Interviewer: The target is the ZmpA/ZmpB/ZmpC family metallo-endopeptidase-related protein from Streptococcus suis, possibly just one domain of it.

Target sequence: MTKENGVYTDFTSLLDAMKANPTGTFKLGANLYADEVQVGDVKAYMTDTFQGTLLGESNGNKYAIHNLKAPLFAKIDRATISGIDLKNVQISSA

Starting minibinder: SNYNVSAYVDENGNVYITIKEEDGKEEKEVDIQFDKVGDRYNQEKIKAKGSFPDAHKFLLLGQDEDVLEALESEDEDKIAEAVEDYLN

Backbone model:
Amino acid sequence: MTKENGVYTDFTSLLDAMKANPTGTFKLGANLYADEVQVGDVKAYMTDTFQGTLLGESNGNKYAIHNLKAPLFAKIDRATISGIDLKNVQISSA
Amino acid sequence: SNYNVSAYVDENGNVYITIKEEDGKEEKEVDIQFDKVGDRYNQEKIKAKGSFPDAHKFLLLGQDEDVLEALESEDEDKIAEAVEDYLN
């Protein structure tokens, strides 16, 4: 599990880390797949306000988050999201 | 409308979008950058100053068909209008 030093290689670990420290800095270390997390009727994967920094790049590589079935964040506040690619997004509004 | 939107297209075709709350009670702003790569646009950066609900709208801005059409026009006013319509 790679939740040390803010580099994440699986979606569950990234999500848990952001929930635990919403003001932190988080980097992707691999392409992530949201299939790991059941979303059901939730409004977003992270329902608390994200106030941190999410970077889609580490060690010169850019990564993507695949297969979101809900919004990643319900709300952002003083947040920076950079270099994130979202692929195969399946979010229904309603 | 809850948001006012402006857009700037630079000499390379990159697009810088500024989104502000209409009533201006506090200084709140979202800045979104699209980089032009060939005939496509990559959404490179989102930076929020202040608190915004529905963060997914900002993340998915570049996937909306009307926004993409406006980006391709490179017309700052069309881009701002399309983004404003998308958000509101």
């Amino acid at each position: 599990m790679t939740k040390e030093n803010g580099v994440y290689t699986d979606f569950t670990s990234l999500l848990d880390a952001m929930k635990a420290n919403p003001t932190g800095t988080f980097k992707l270390g691999a392409n992530l797949y949201a299939d790991e997390v059941q979303v059901g009727d939730v409004k977003a994967y992270m329902t608390d306000t994200f106030q941190g920094t999410l970077l889609g790049e580490s060690n010169g590589n850019k990564y993507a988050i695949h297969n979101l079935k809900a919004p990643l964040f319900a709300k952002i506040d003083r947040a920076t999201i950079s270099g994130i690619d979202l692929k195969n997004v399946q979010i229904s509004s309603a | 409308s809850n948001y006012n939107v402006s857009a700037y297209v630079d000499e390379n075709g990159n697009v810088y979008i500024t989104i502000k709350e209409e009533d201006g009670k506090e200084e709140k702003e979202v800045d979104i950058q699209f980089d032009k790569v060939g005939d496509r646009y990559n959404q490179e950066k989102i930076k929020a100053k202040g608190s915004f609900p529905d963060a997914h709208k900002f993340l998915l801005l570049g996937q909306d068909e009307d926004v993409l059409e406006a980006l391709e026009s490179e017309d700052e006013d069309k881009i701002a209008e399309a983004v404003e319509d998308y958000l509101n």

Designer: Every structure and outcome here comes from computation, with none measured in an assay.

Interviewer: What happens on mutating the binder's alanine 48 to proline?

Designer: Ala48, in strand 4, rests against target Ile76 and forms a backbone hydrogen bond with target Ala79. Computed binding goes down sharply, and no reliable complex emerges. Proline lacks an amide hydrogen and probably disrupts the strand pairing.

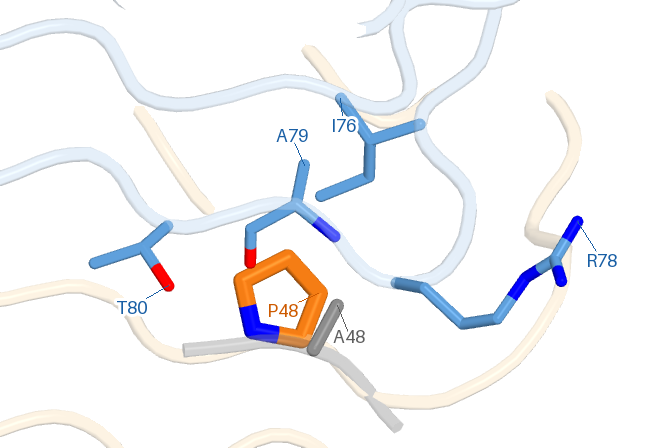
Alanine 48 to proline, overlaid on the earlier pose near Ile76, Arg78, Ala79 and Thr80, with old side chains gray, new ones orange and target residues blue. In every panel, a dashed line is a polar contact in that particular model; the text goes by what most predictions agree on, which may be fewer bonds.

Interviewer: How about proline 53 to methionine?

Designer: This loop proline only grazes target Ala74 and Lys75. The mutation is expected to help, making this design the incumbent. Methionine lies against Lys75, plausibly because its flexible, nonpolar side chain suits the lysine's hydrocarbon stem.

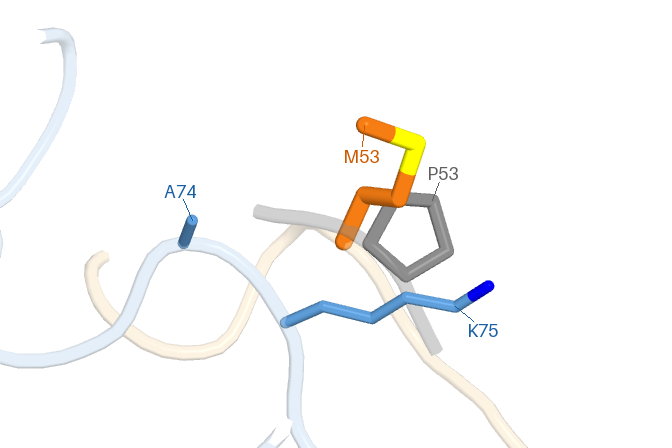
Proline 53 to methionine, beside target Ala74 and Lys75.

Interviewer: And alanine 48 to valine?

Designer: Ala48 contacts target Ile76 and Ala79. The design is predicted to bind worse than the incumbent. Valine keeps both contacts and adds a backbone hydrogen bond to target Arg78, so the contacts don't explain the drop. Its branch may be awkward here.

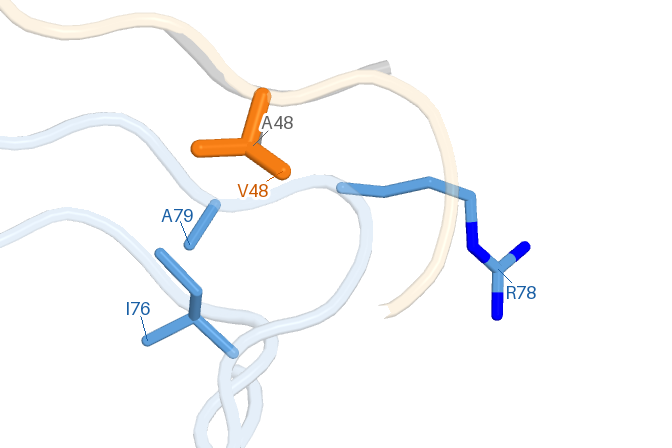
Alanine 48 to valine, with target Ile76, Arg78 and Ala79.

Interviewer: What does glycine 50 to aspartate do?

Designer: Gly50, in the loop after strand 4, hydrogen-bonds backbone to backbone with target Arg78. The mutation is predicted to be deleterious. That bond survives, so the cost may lie in a loop shape that glycine adopts more easily.

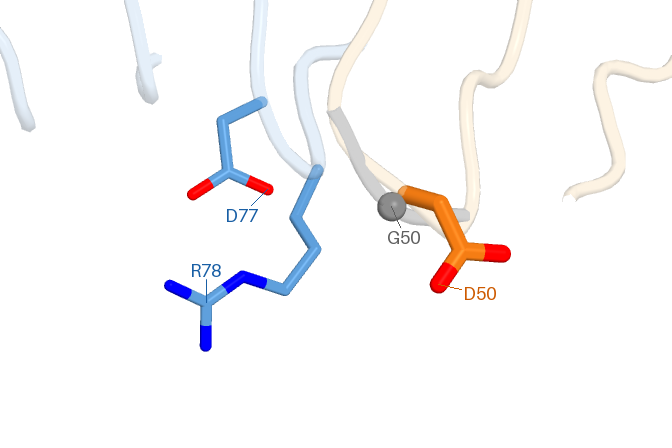
Glycine 50 to aspartate, near target Asp77 and Arg78.

Interviewer: Suppose glutamate 44 to glutamine comes with glycine 50 to phenylalanine?

Designer: Glu44, in strand 4, sits near the like-charged target Glu57 and hydrogen-bonds through its backbone to target Ser82 and Gly83. Gly50 pairs with target Arg78. This design is far less likely to bind, by the model, and has no dependable pose. A ring replacing glycine could strain the loop, but the two effects can't be separated.

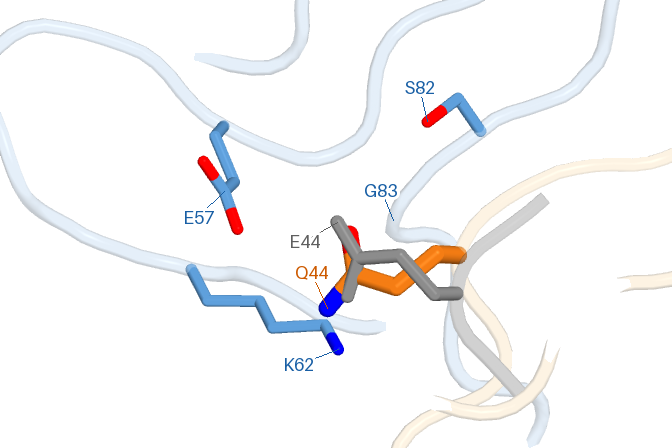
Glutamate 44 to glutamine, with target Glu57, Lys62, Ser82 and Gly83.

Interviewer: What about leucine 60 to phenylalanine?

Designer: Leu60, on helix 1, nestles against target Leu86 and Val89. The change is expected to hurt badly, and the model cannot place the binder with confidence. A rigid ring may be too bulky for this nonpolar patch.

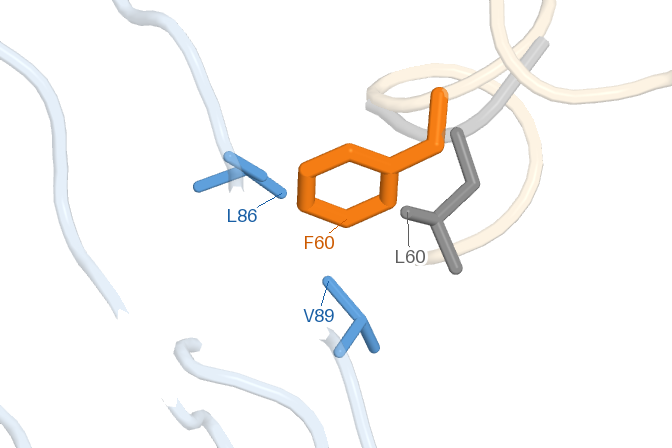
Leucine 60 to phenylalanine, superimposed on the earlier pose by target Leu86 and Val89.

Interviewer: And alanine 48 to glycine?

Designer: Alanine offers a methyl group to target Ile76 and its backbone to target Ala79. Computed binding falls steeply, leaving no trustworthy pose. Glycine removes the methyl and probably loosens the strand.

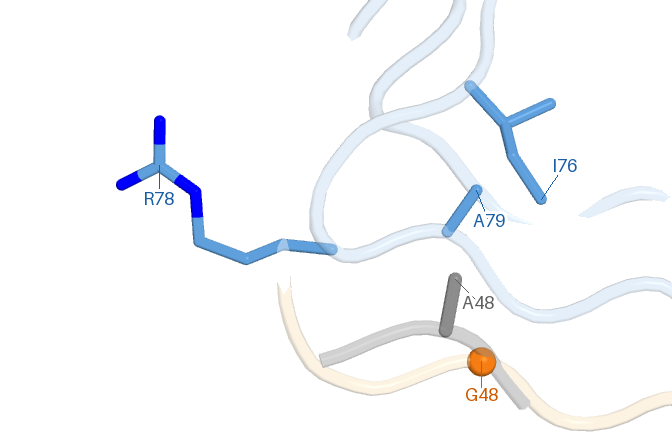
Alanine 48 to glycine, near target Ile76, Arg78 and Ala79.

Interviewer: How does isoleucine 46 to valine fare?

Designer: Ile46, in strand 4, shares a backbone hydrogen bond with target Ile81. This design is predicted to bind better and becomes the incumbent, with Met53 retained. The bond is unchanged, leaving the gain unexplained, though a smaller side chain that still favors strands might fit more comfortably.

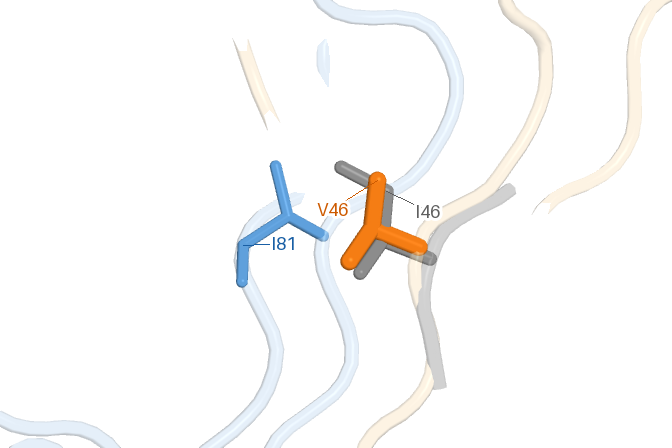
Isoleucine 46 to valine, beside target Ile81.

Interviewer: What of alanine 48 to isoleucine?

Designer: Ala48 still meets target Ile76 and Ala79. The mutation is predicted to be strongly deleterious. Like valine, isoleucine keeps those contacts and adds a backbone bond to target Arg78. I infer that the site has little room for branched side chains.

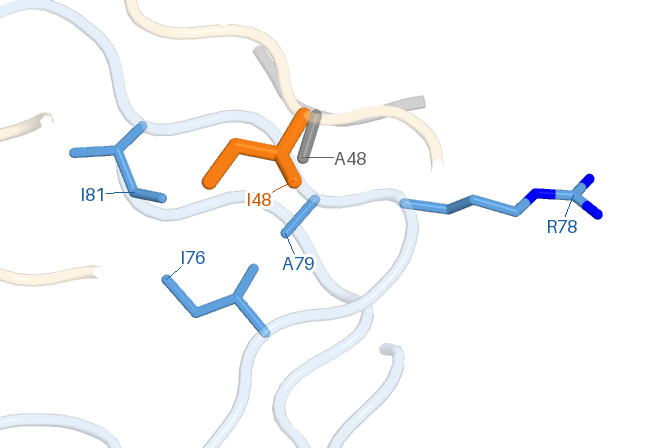
Alanine 48 to isoleucine, among target Ile76, Arg78, Ala79 and Ile81.

Interviewer: And glycine 50 to asparagine?

Designer: Gly50 makes its backbone bond to target Arg78. Computed binding drops a long way. Asparagine merely brushes target Ile76, Asp77 and Arg78, and the binder's Ala48 now bonds to Arg78 instead. As with aspartate, the loop seems to accommodate a side chain poorly.

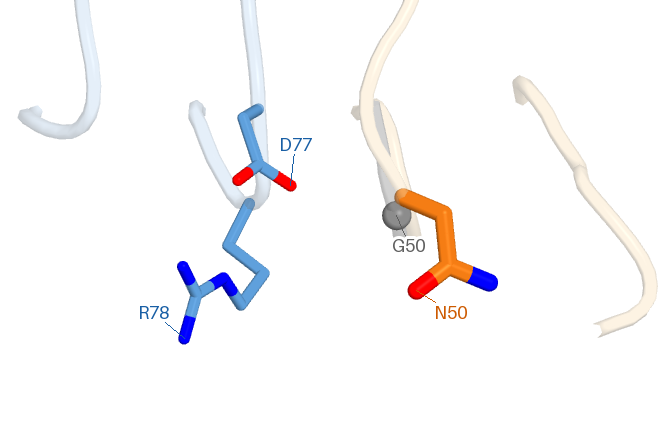
Glycine 50 to asparagine, next to target Asp77 and Arg78.

Interviewer: What about phenylalanine 52 to tyrosine, plus leucine 60 to tyrosine?

Designer: Phe52, in the loop, has a backbone bond to target Ile76, while Leu60 touches target Leu86 and Val89. The pair is expected to hurt greatly, and no convincing complex forms. A ring at 60 may again be too large, though Tyr52 could contribute.

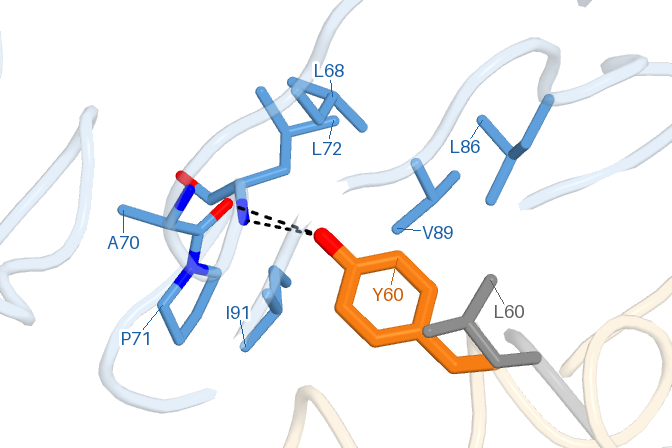
Leucine 60 to tyrosine, with surrounding target residues including Pro71, Leu86, Val89 and Ile91.

Interviewer: And leucine 60 to valine?

Designer: Leucine leans on target Leu86 and Val89. This is predicted to be neutral, so the incumbent stays. Valine hardly reaches either residue, and the binder's Glu44 loses a salt bridge to target Lys62. However, the binder's Leu59 gains contact with target Phe73, perhaps compensating.

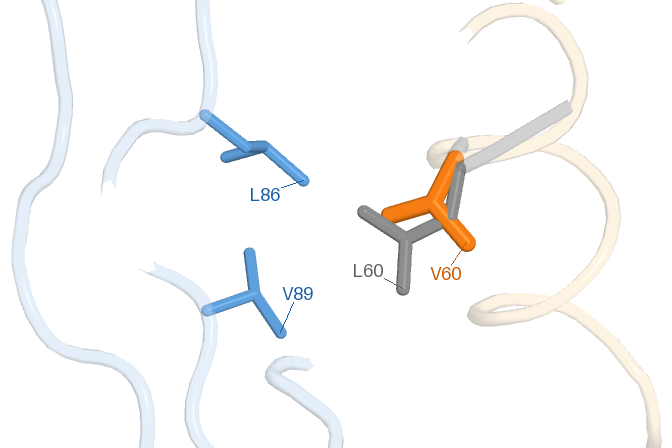
Leucine 60 to valine, facing target Leu86 and Val89.

Interviewer: What comes of asparagine 42 to glutamate with lysine 45 to glutamine?

Designer: Both lie in strand 4, Asn42 skimming target Lys62 and Lys45 lightly touching target Thr80, Ile81 and Ser82. Computed binding goes up, and both mutations join the incumbent. Glu42 forms a salt bridge with Lys62. Gln45 rests on Thr80 and hydrogen-bonds to Ser82, which loses its bond to the binder's Glu44 backbone. Charge pairing and polar contact could each help, but neither mutation is isolated.

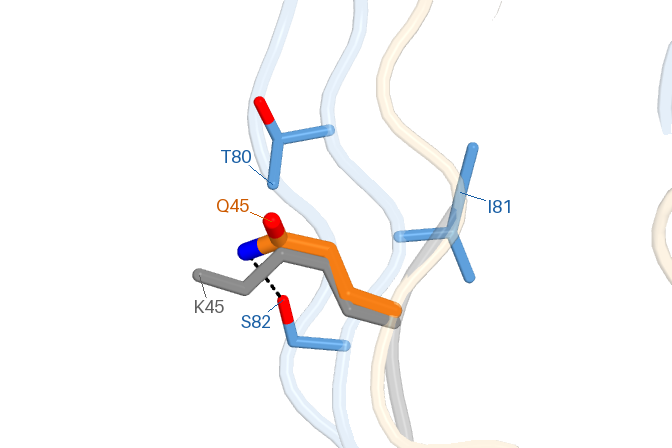
Lysine 45 to glutamine, alongside target Thr80, Ile81 and Ser82.

Interviewer: How about methionine 53 to tryptophan and alanine 55 to glycine together?

Designer: Met53 lies on target Lys75, and Ala55, in helix 1, on target Ile76. The design is predicted to bind much worse. Tryptophan covers target Ala74 and Lys75, but glycine scarcely meets Ile76, and the binder's Gln45 trades its hydrogen bond to target Ser82 for simple contact. Glycine may weaken both helix and packing, although tryptophan could share the blame.

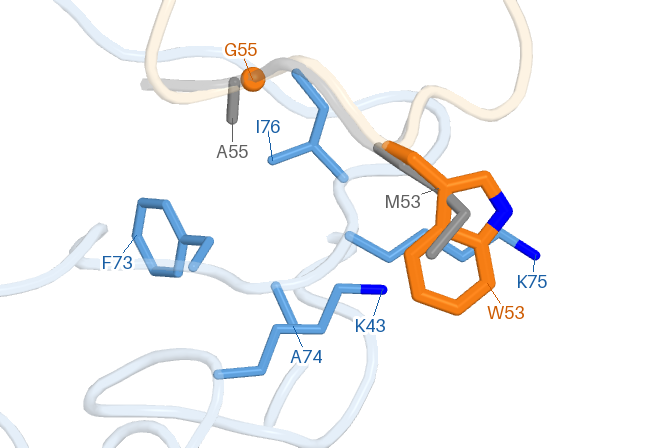
Methionine 53 to tryptophan and alanine 55 to glycine, near target Phe73, Ala74, Lys75 and Ile76.

Interviewer: And alanine 48 to valine with alanine 55 to valine?

Designer: Both alanines touch target Ile76, and Ala48 also bonds to target Ala79. By the model, this design is much less likely to bind. The valines still contact Ile76, but the Ala79 backbone bond disappears, suggesting crowding. Val48 alone was already unfavorable, and Val55's share is uncertain.

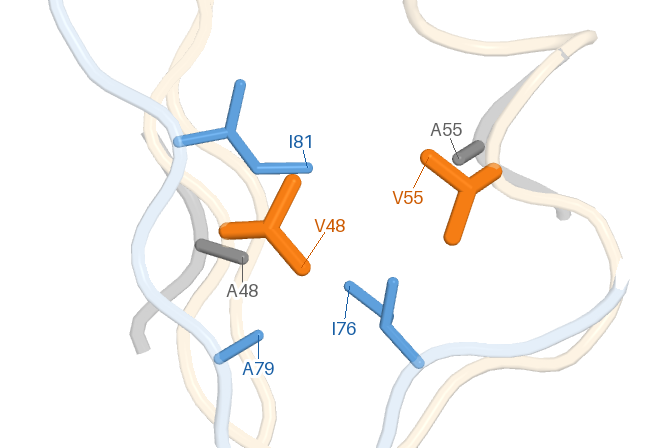
Alanine 48 to valine and alanine 55 to valine, with the old binder laid onto the new pose by target Ile76, Ala79 and Ile81.

Interviewer: What does phenylalanine 52 to leucine give?

Designer: Phe52 holds target Ile76 through a backbone bond. The swap is expected to hurt. Leucine keeps the bond and adds packing against Ile76, but the binder's Ser51 loses contact with target Asp77, and target Ser82 bonds to the binder's Glu44 instead of Gln45. The ring may help shape the loop.

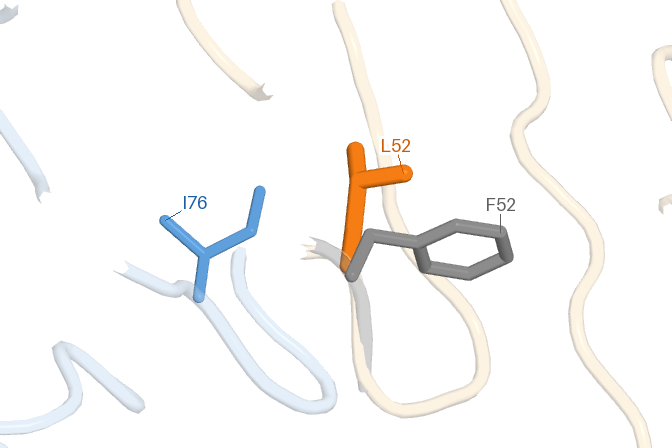
Phenylalanine 52 to leucine, beside target Ile76.

Interviewer: And phenylalanine 52 to tyrosine with leucine 60 to phenylalanine?

Designer: Phe52 pairs with target Ile76, and Leu60 sits against target Leu86 and Val89. Computed binding plunges, with no credible placement of the binder. Phe60 alone had a similar effect earlier, so it may suffice here, and Tyr52's role remains unknown.

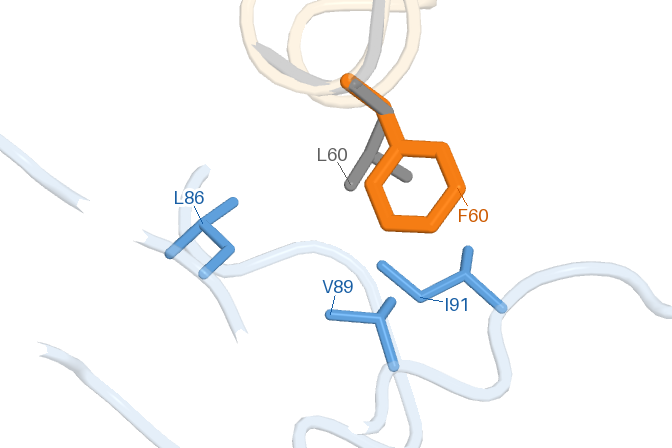
Leucine 60 to phenylalanine, laid onto the earlier pose near target Leu86, Val89 and Ile91.

Interviewer: What about glutamine 45 to serine?

Designer: Gln45 contacts target Thr80 and hydrogen-bonds to target Ser82. Computed binding is essentially unchanged, and the incumbent stands. Serine sits against Ser82, while the binder's Lys47 picks up Thr80 and its Glu44 regains the Ser82 bond. Those neighbors apparently cover for glutamine.

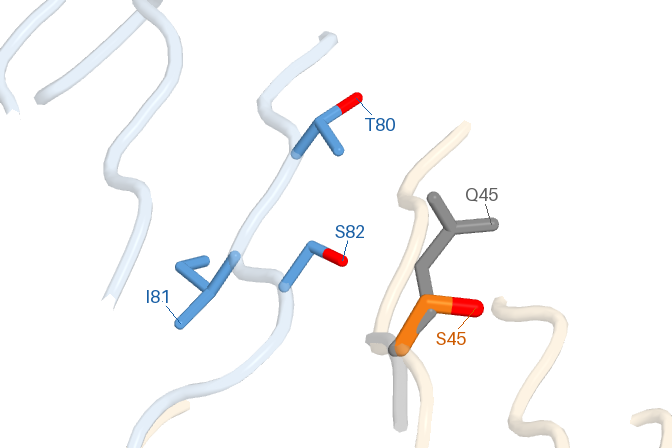
Glutamine 45 to serine, with target Thr80, Ile81 and Ser82.

Interviewer: Which design is best overall?

Designer: The one combining proline 53 to methionine, isoleucine 46 to valine, asparagine 42 to glutamate and lysine 45 to glutamine. It is predicted to bind far better than the start, with a confidently modelled interface.

Its sequence: SNYNVSAYVDENGNVYITIKEEDGKEEKEVDIQFDKVGDRYEQEQVKAKGSFMDAHKFLLLGQDEDVLEALESEDEDKIAEAVEDYLN

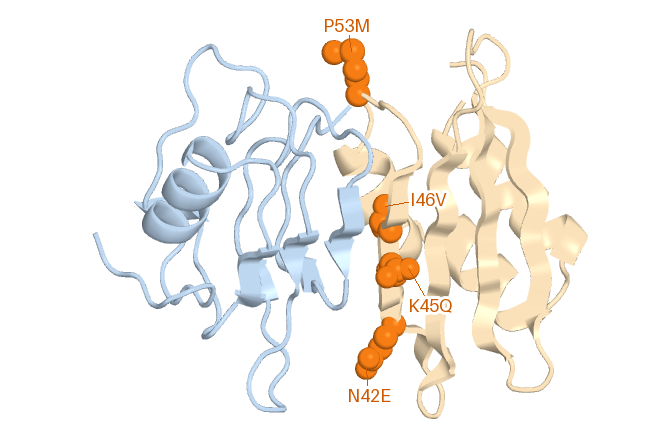
The whole final complex, with the target pale blue, the binder pale orange and side chains changed from the start as orange spheres.

Interviewer: So what does this target want from a binder?

Designer: The predictions favor a strand and loop whose backbone, at binder positions 44, 46, 48, 50 and 52, pairs with target Gly83, Ile81, Ala79, Arg78 and Ile76 respectively. They prefer valine over isoleucine at 46, alanine at 48, glycine at 50, phenylalanine over leucine at 52, and methionine at 53 against target Lys75. Glutamate at 42, facing target Lys62, is favored together with glutamine at 45, where serine does about as well.

On the binder's helix, Ala55, His56 and Leu59 meet target Ile76, Pro71 and Ile81, and Gln63 bonds to the backbone of target Leu86. Position 60, by target Leu86 and Val89, suits leucine or valine. The predictions argue against rings at 60, against proline, glycine or branched residues at 48, and against adding a side chain at 50. Keeping alanine at 55 looks prudent, though it was only changed alongside other mutations.